# Minibinder design against a Chlamydiia NadR/Ttd14 AAA domain-containing protein

The target was a NadR/Ttd14 AAA domain-containing protein from Chlamydiia.

Target sequence: MRIAVSGTHHSGKSTLVEALEKELKGYVAMDEPYFLLEQEGYIFSDPPVVADFEEQFWYCLDLIEESGPNVLLDRCPLDFLAYAMVISKKVDVVSWIEEMEEALAFLDLIVFLPIESPDRISVPSSENEKFRKKANEKMEELILDDSLGILGKIKVLEVEGDLESRVRLVRLGMES

Starting minibinder: MTREEARIAWPAALLRGKQLRRELDAAIAAGSSGEIIGDLQRRLQRAIAFRIQYFANKRERRRQ

All structures and changes in binding were computed, not measured.

## Binder helix 1 and the target's strand

In trial 1, the binder with L15→Y/R21→K was expected to bind about as avidly as the starting design, which remained the baseline (the best design so far). The starting design had no reliable placement on the target, so there were no earlier contacts to compare. In the variant, binder Y15 lay against target E21 and the strand residue V28, while binder K21 only grazed target Q39.

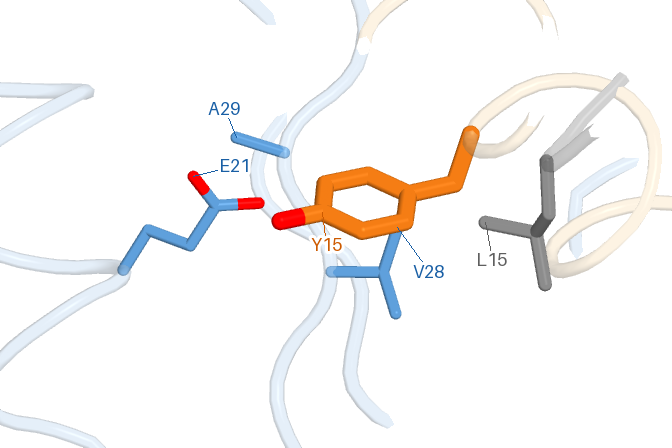
L15→Y, with the old side chain in gray, the new one in orange and target E21, V28 and A29 in blue. Only one of the repeated predictions is pictured each time, with dashes for its possible hydrogen bonds; the text follows the consensus of the predictions, so the two can differ.

Trial 2 introduced K18→Y/I48→Q, predicted to be looser than the baseline. The pair replaced a positive charge on binder helix 1 with an aromatic ring, and a hydrophobic side chain on helix 2 with an amide. Neither design could be placed with confidence, so contacts did not explain the loss. Both mutations were dropped.

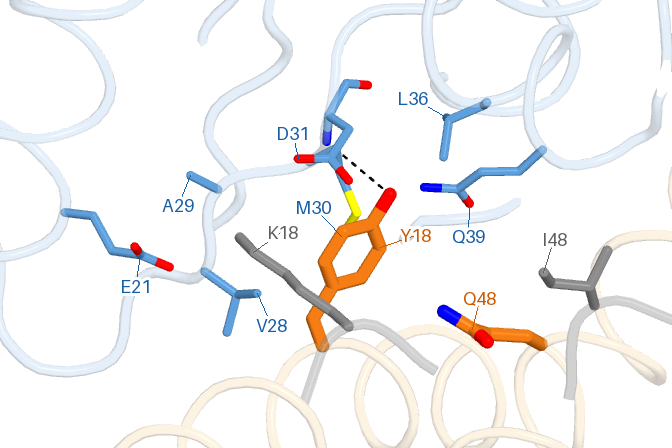
K18→Y/I48→Q, with target E21, V28 to D31, L36 and Q39.

The K18→R/R51→K variant of trial 3 had impaired binding in the prediction. Both swaps preserved the binder's positive charge while changing its reach and hydrogen-bonding geometry. The binding mode remained uncertain and offered no explanation, and the starting design stayed as the baseline.

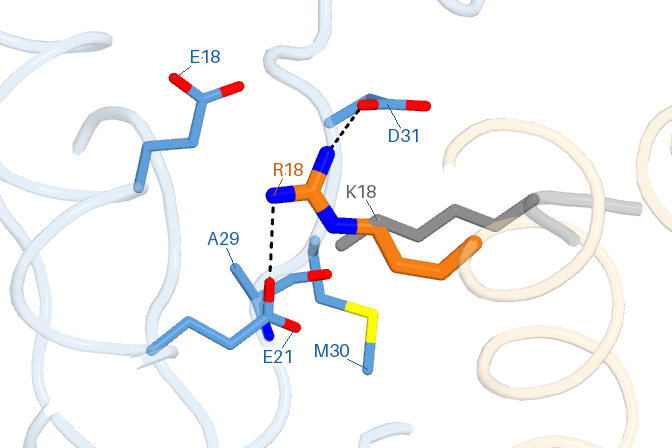
K18→R, shown with target E18, E21, A29, M30 and D31.

Computationally, the binder carrying P11→V in trial 4 bound more favorably than the baseline, and replaced it. The binder now took a defined position, with its V11 resting against target S67. Proline lacks the backbone hydrogen that a helix uses for hydrogen bonding, so valine may have helped by regularizing helix 1 as well as by supplying a small packing surface.

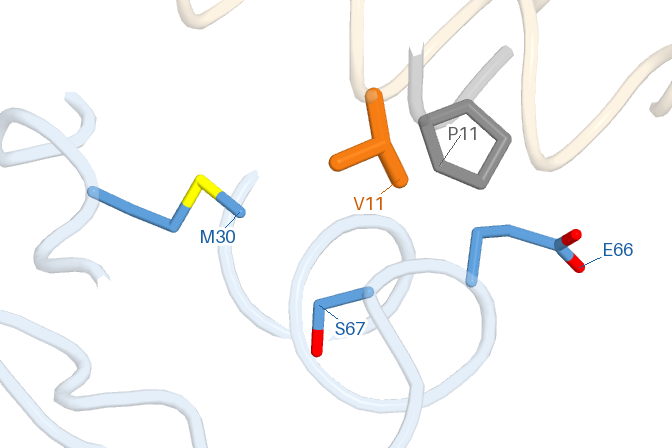
P11→V beside target M30, E66 and S67.

## The target's acidic patch and the neighboring hydrophobic surface

In trial 5, the predicted effect of L15→M/K58→R on binding was neutral, and neither mutation was kept. Binder L15 had touched target V28, and the longer methionine also reached M30. Binder R58 reproduced the lysine's salt bridges to target D62, E65 and E66. Elsewhere, binder W10 gained packing against target Y59 and D62, but binder V11 left target S67, and binder R51 and Y54 lost their respective hydrogen bonds to target Y59 and E66. These gains and losses may have cancelled out.

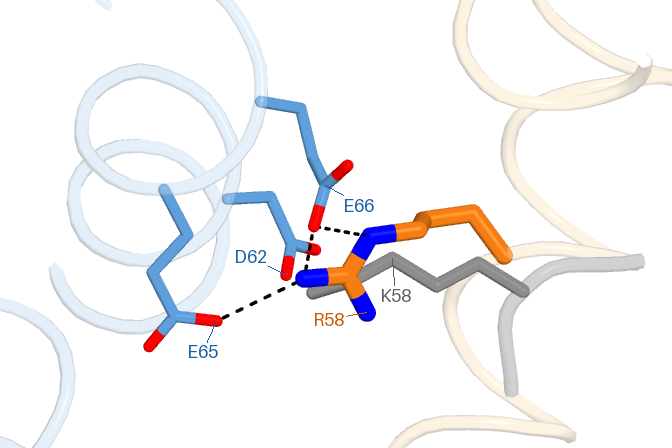
K58→R with target D62, E65 and E66.

When R3→N/L14→F was introduced in trial 6, modelled binding stayed about the same, so the baseline stood. Binder R3 had formed a salt bridge with target E66, whereas asparagine made no lasting contact. Binder F14 kept the leucine's contact with target L36 and added M30, and binder F55 gained packing against target E66. The extra packing may have offset the lost charge pair, or neither change may have mattered much.

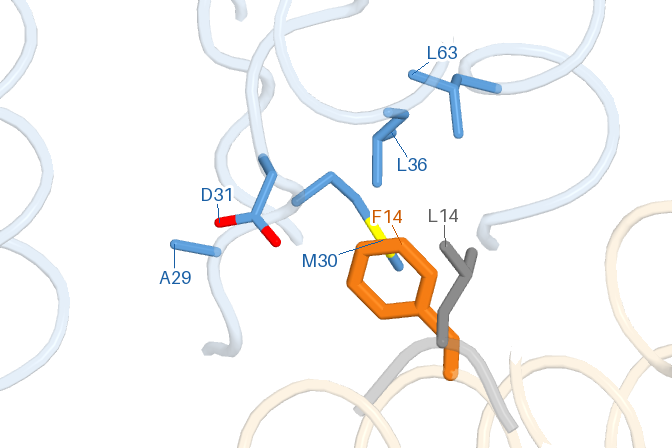
L14→F among target A29, M30, D31, L36 and L63.

In trial 7, the binder with R7→E/R21→Q was expected to bind less avidly than the baseline, and was set aside. Binder R7 had leaned on target E66 and hydrogen-bonded to the backbone of E66 and S67, while binder R21 only brushed target Q39. The variant had no dependable placement. Glutamate cannot donate those hydrogen bonds and would bring a negative charge close to target E66, which made R7→E the likelier cause, although it was not tested alone.

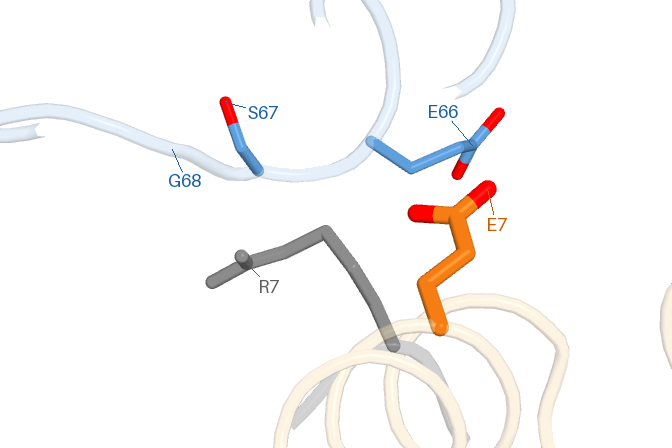
R7→E next to target E66, S67 and G68.

Trial 8 introduced W10→S/K58→H, predicted to be far looser than the baseline. Binder W10 had covered target L63 and E66, and binder K58 had paired with target D62, E65 and E66. Serine offers little of tryptophan's surface, and histidine is shorter than lysine and mostly uncharged at neutral pH. Either loss could explain why the binder no longer settled into a clear position. The pair was discarded.

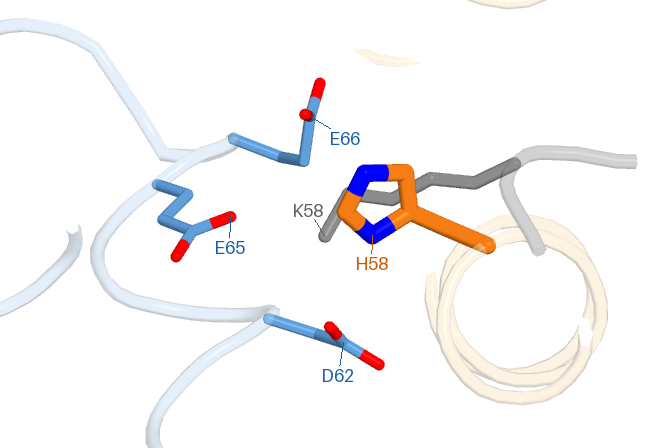
K58→H with target D62, E65 and E66.

The A12→Q/K58→R variant of trial 9 had improved binding in the prediction and became the baseline. Binder position 12 made no persistent target contact with either side chain. Binder R58 lay against target D62 and E66 and formed salt bridges with them, giving up the lysine's bridge to E65. Binder W10 gained contact with target Y59 and D62, and binder L15 with target M30, while binder V11 left target S67 and binder Y54 lost its hydrogen bond to target E66. Since K58→R had also been part of the neutral pair in trial 5, the gain could not be assigned to arginine alone.

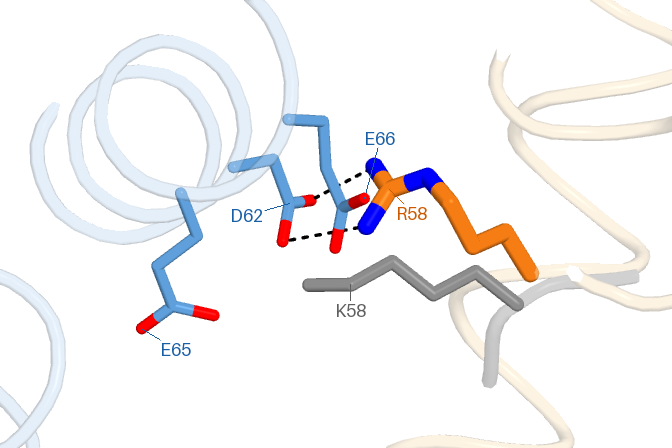
K58→R alongside target D62, E65 and E66.

Computationally, the binder carrying L14→I/R21→W in trial 10 bound comparably to the baseline and was not adopted. Binder I14 added target M30 to the existing contact with L36. Binder W21 stayed against target F35 but lacked the arginine's salt bridge to D31. Binder K18 also picked up target D31, and binder R59 reached target W58. Together with trial 6, this suggested that binder position 14 tolerated hydrophobic side chains of several shapes.

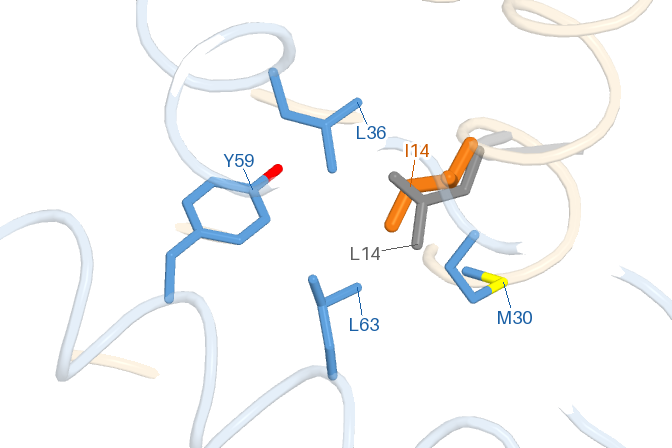
L14→I among target M30, L36, Y59 and L63.

## Binder helix 2 around target Q39 and E40

In trial 11, the predicted effect of R51→E/R58→K on binding was strongly detrimental, and the baseline stood. Binder R51 had hydrogen-bonded to target Q39 and the backbone of L36, and had both packed against and formed a salt bridge with E40. The variant could not be placed reliably. Lysine at binder position 58 had been compatible with a defined complex before, so the likelier main cause was the charge reversal, which would set one carboxylate against another at target E40.

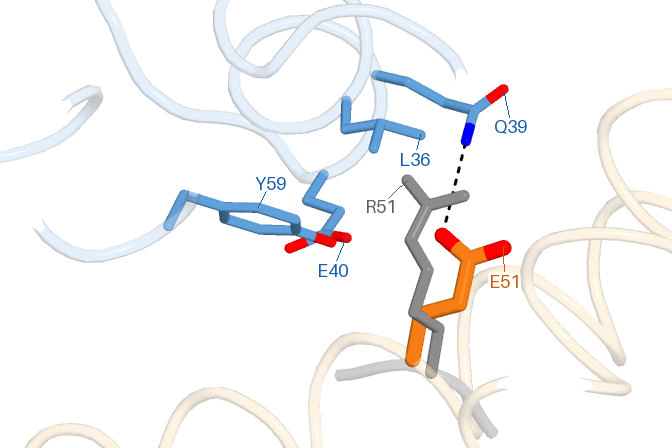
R51→E with target L36, Q39, E40 and Y59.

When R51→E/R62→Q was introduced in trial 12, modelled binding weakened sharply, and again no clear complex emerged. Besides reversing the charge at binder position 51, the pair removed the salt bridges from binder R62 to target D62 and E65. Neither mutation was kept. The large losses in this trial and the previous one pointed to their shared mutation, R51→E, although its partners may have contributed.

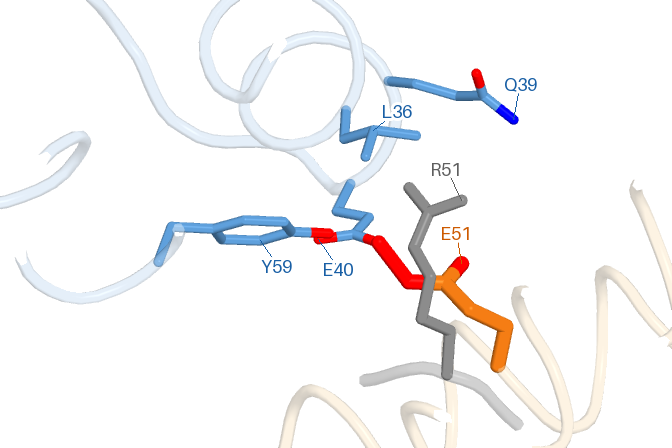
R51→E, shown near target L36, Q39, E40 and Y59.

In trial 13, the binder with I48→V was expected to bind about as avidly as the baseline, which kept its isoleucine. Valine is also branched and hydrophobic, though one carbon smaller, and it sat against the same target residues, Q39 and E40. Binder V11 also regained target S67. The extra carbon of isoleucine appeared to add little here.

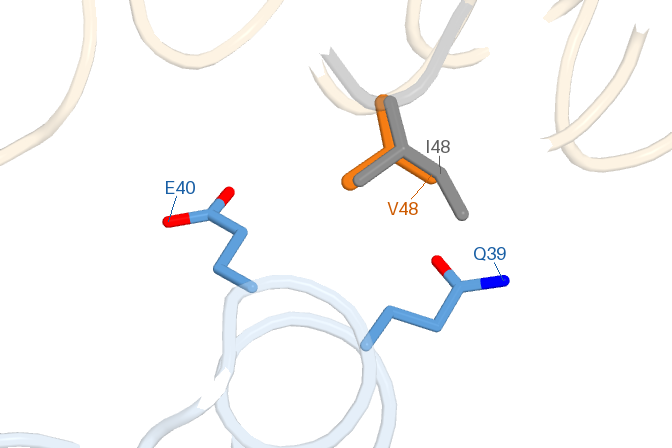
I48→V beside target Q39 and E40.

Trial 14 introduced R51→I, predicted to be looser than the baseline, and it was dropped. Binder I51 still touched target E40 but could not make the salt bridge, or the hydrogen bonds to target Q39 and the L36 backbone. Binder I48 also lost target E40, and new contacts from binder L14 and K18 to target M30 and D31, respectively, did not compensate. This single mutation gave the clearest sign that binder position 51 needed arginine's polar interactions as well as its bulk.

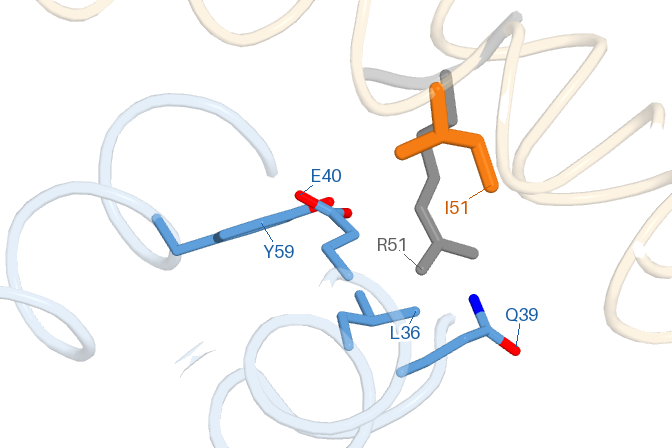
R51→I with target L36, Q39, E40 and Y59.

## Binder helix 2 across the target's helices

Computationally, the binder carrying R21→Q/F55→L in trial 15 bound far more favorably than the baseline, and both mutations were carried forward. Binder Q21 stayed against target F35 and exchanged the arginine's salt bridge with target D31 for a hydrogen bond to Q39. Binder L55 met target Y59 and D62, as phenylalanine had. Binder V11, L14 and K18 gained contacts with target S67, M30 and D31, respectively, while binder W10 withdrew from target Y59 and D62. The smaller leucine may have let the helices seat better, or the new hydrogen bond may have helped, but neither mutation was tested alone. The added packing had also appeared in variants with no predicted gain, so it did not by itself explain so large a change.

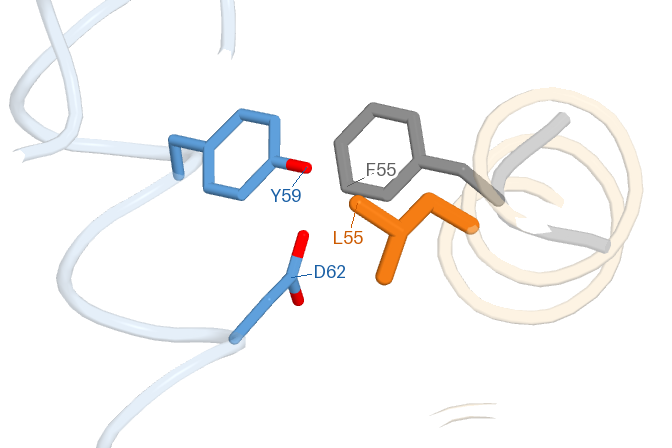
F55→L next to target Y59 and D62.

In trial 16, the predicted effect of N57→D/R62→K on binding was favorable, and the variant became the baseline. Binder position 57 had no stable target contact before or after. Binder K62 kept the salt bridge to target E65 but lacked the arginine's hydrogen bond to the backbone of target E99, and binder R58 lost its packing against target E65. The contacts did not explain the gain. One possibility was that D57 steadied helix 2 by pairing with nearby basic residues of the binder.

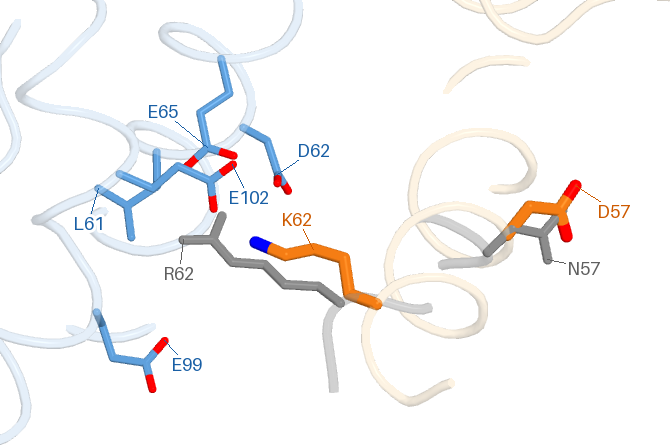
N57→D/R62→K, with target L61, D62, E65, E99 and E102.

When I48→W/R51→V was introduced in trial 17, modelled binding weakened greatly, and the pair was rejected. Binder I48 and R51 had both engaged target Q39 and E40, the first by packing and the second through polar interactions, and the variant had no trustworthy placement. Valine, like isoleucine in trial 14, could not replace the arginine's hydrogen bonds or charge. The bulky tryptophan may also have crowded the same site.

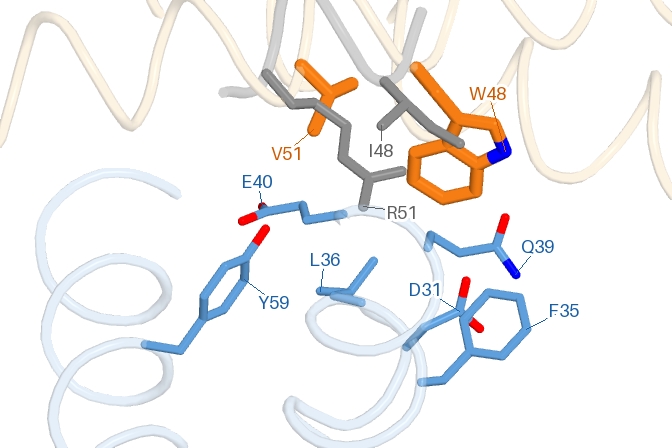
I48→W/R51→V among target D31, F35, L36, Q39, E40 and Y59.

In trial 18, the binder with I48→V was expected to bind about as avidly as the baseline, and the mutation was not kept. Valine again preserved the isoleucine's packing against target Q39 and E40, and binder R58 recovered its packing against target E65. The tolerance seen in trial 13 thus held after several changes elsewhere in the binder.

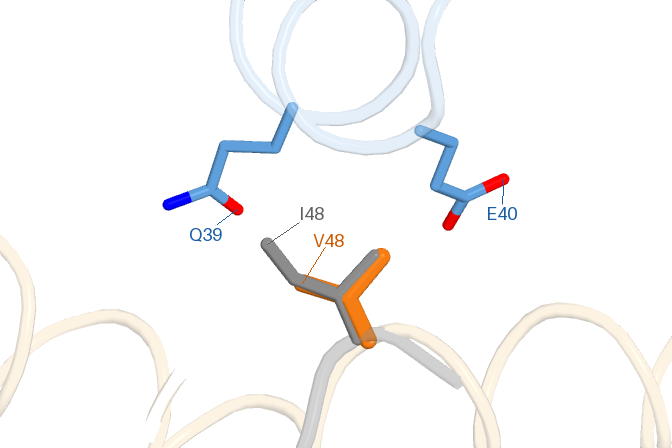
I48→V with target Q39 and E40.

## The interface as a whole

The best design was the one from trial 16, which carried P11→V/A12→Q/R21→Q/F55→L/N57→D/K58→R/R62→K. It was predicted to bind far better than the starting design, and its interface was modelled with confidence.

Final sequence: MTREEARIAWVQALLRGKQLQRELDAAIAAGSSGEIIGDLQRRLQRAIAFRIQYLADRRERKRQ

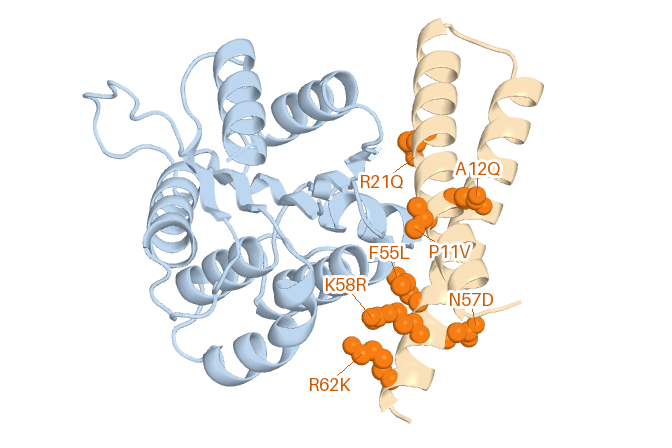
The whole final complex, with the target in pale blue, the binder in pale orange and side chains that differ from the start as orange spheres.

The predictions favored long, positively charged side chains facing the target's acidic residues. The best supported was binder R51, which engaged target L36, Q39 and E40. Binder R58 and K62 served the target's D62, E65 and E66 patch, where either lysine or arginine could form salt bridges. Binder R7 held the backbone of target E66, and binder K18 reached target E21, A29 and D31. Among the neutral residues, binder Q21 and Y54 hydrogen-bonded to target Q39 and E66, respectively.

Between these polar contacts, the predictions favored hydrophobic packing: binder W10 on target L63 and E66, valine in place of proline at binder position 11, and binder L14 and L15 across target V28, M30 and L36. On helix 2, binder I48 and I52 lay around target E40, and binder L55 met target Y59 and D62. Binder positions 14, 15 and 48 accepted modest hydrophobic swaps without a predicted gain.

The clearest thing to avoid was a hydrophobic or acidic residue in place of binder R51. On the weaker evidence of paired mutations, the predictions also disfavored an acid at binder position 7, and shrinking binder W10 while removing the positive charge at position 58.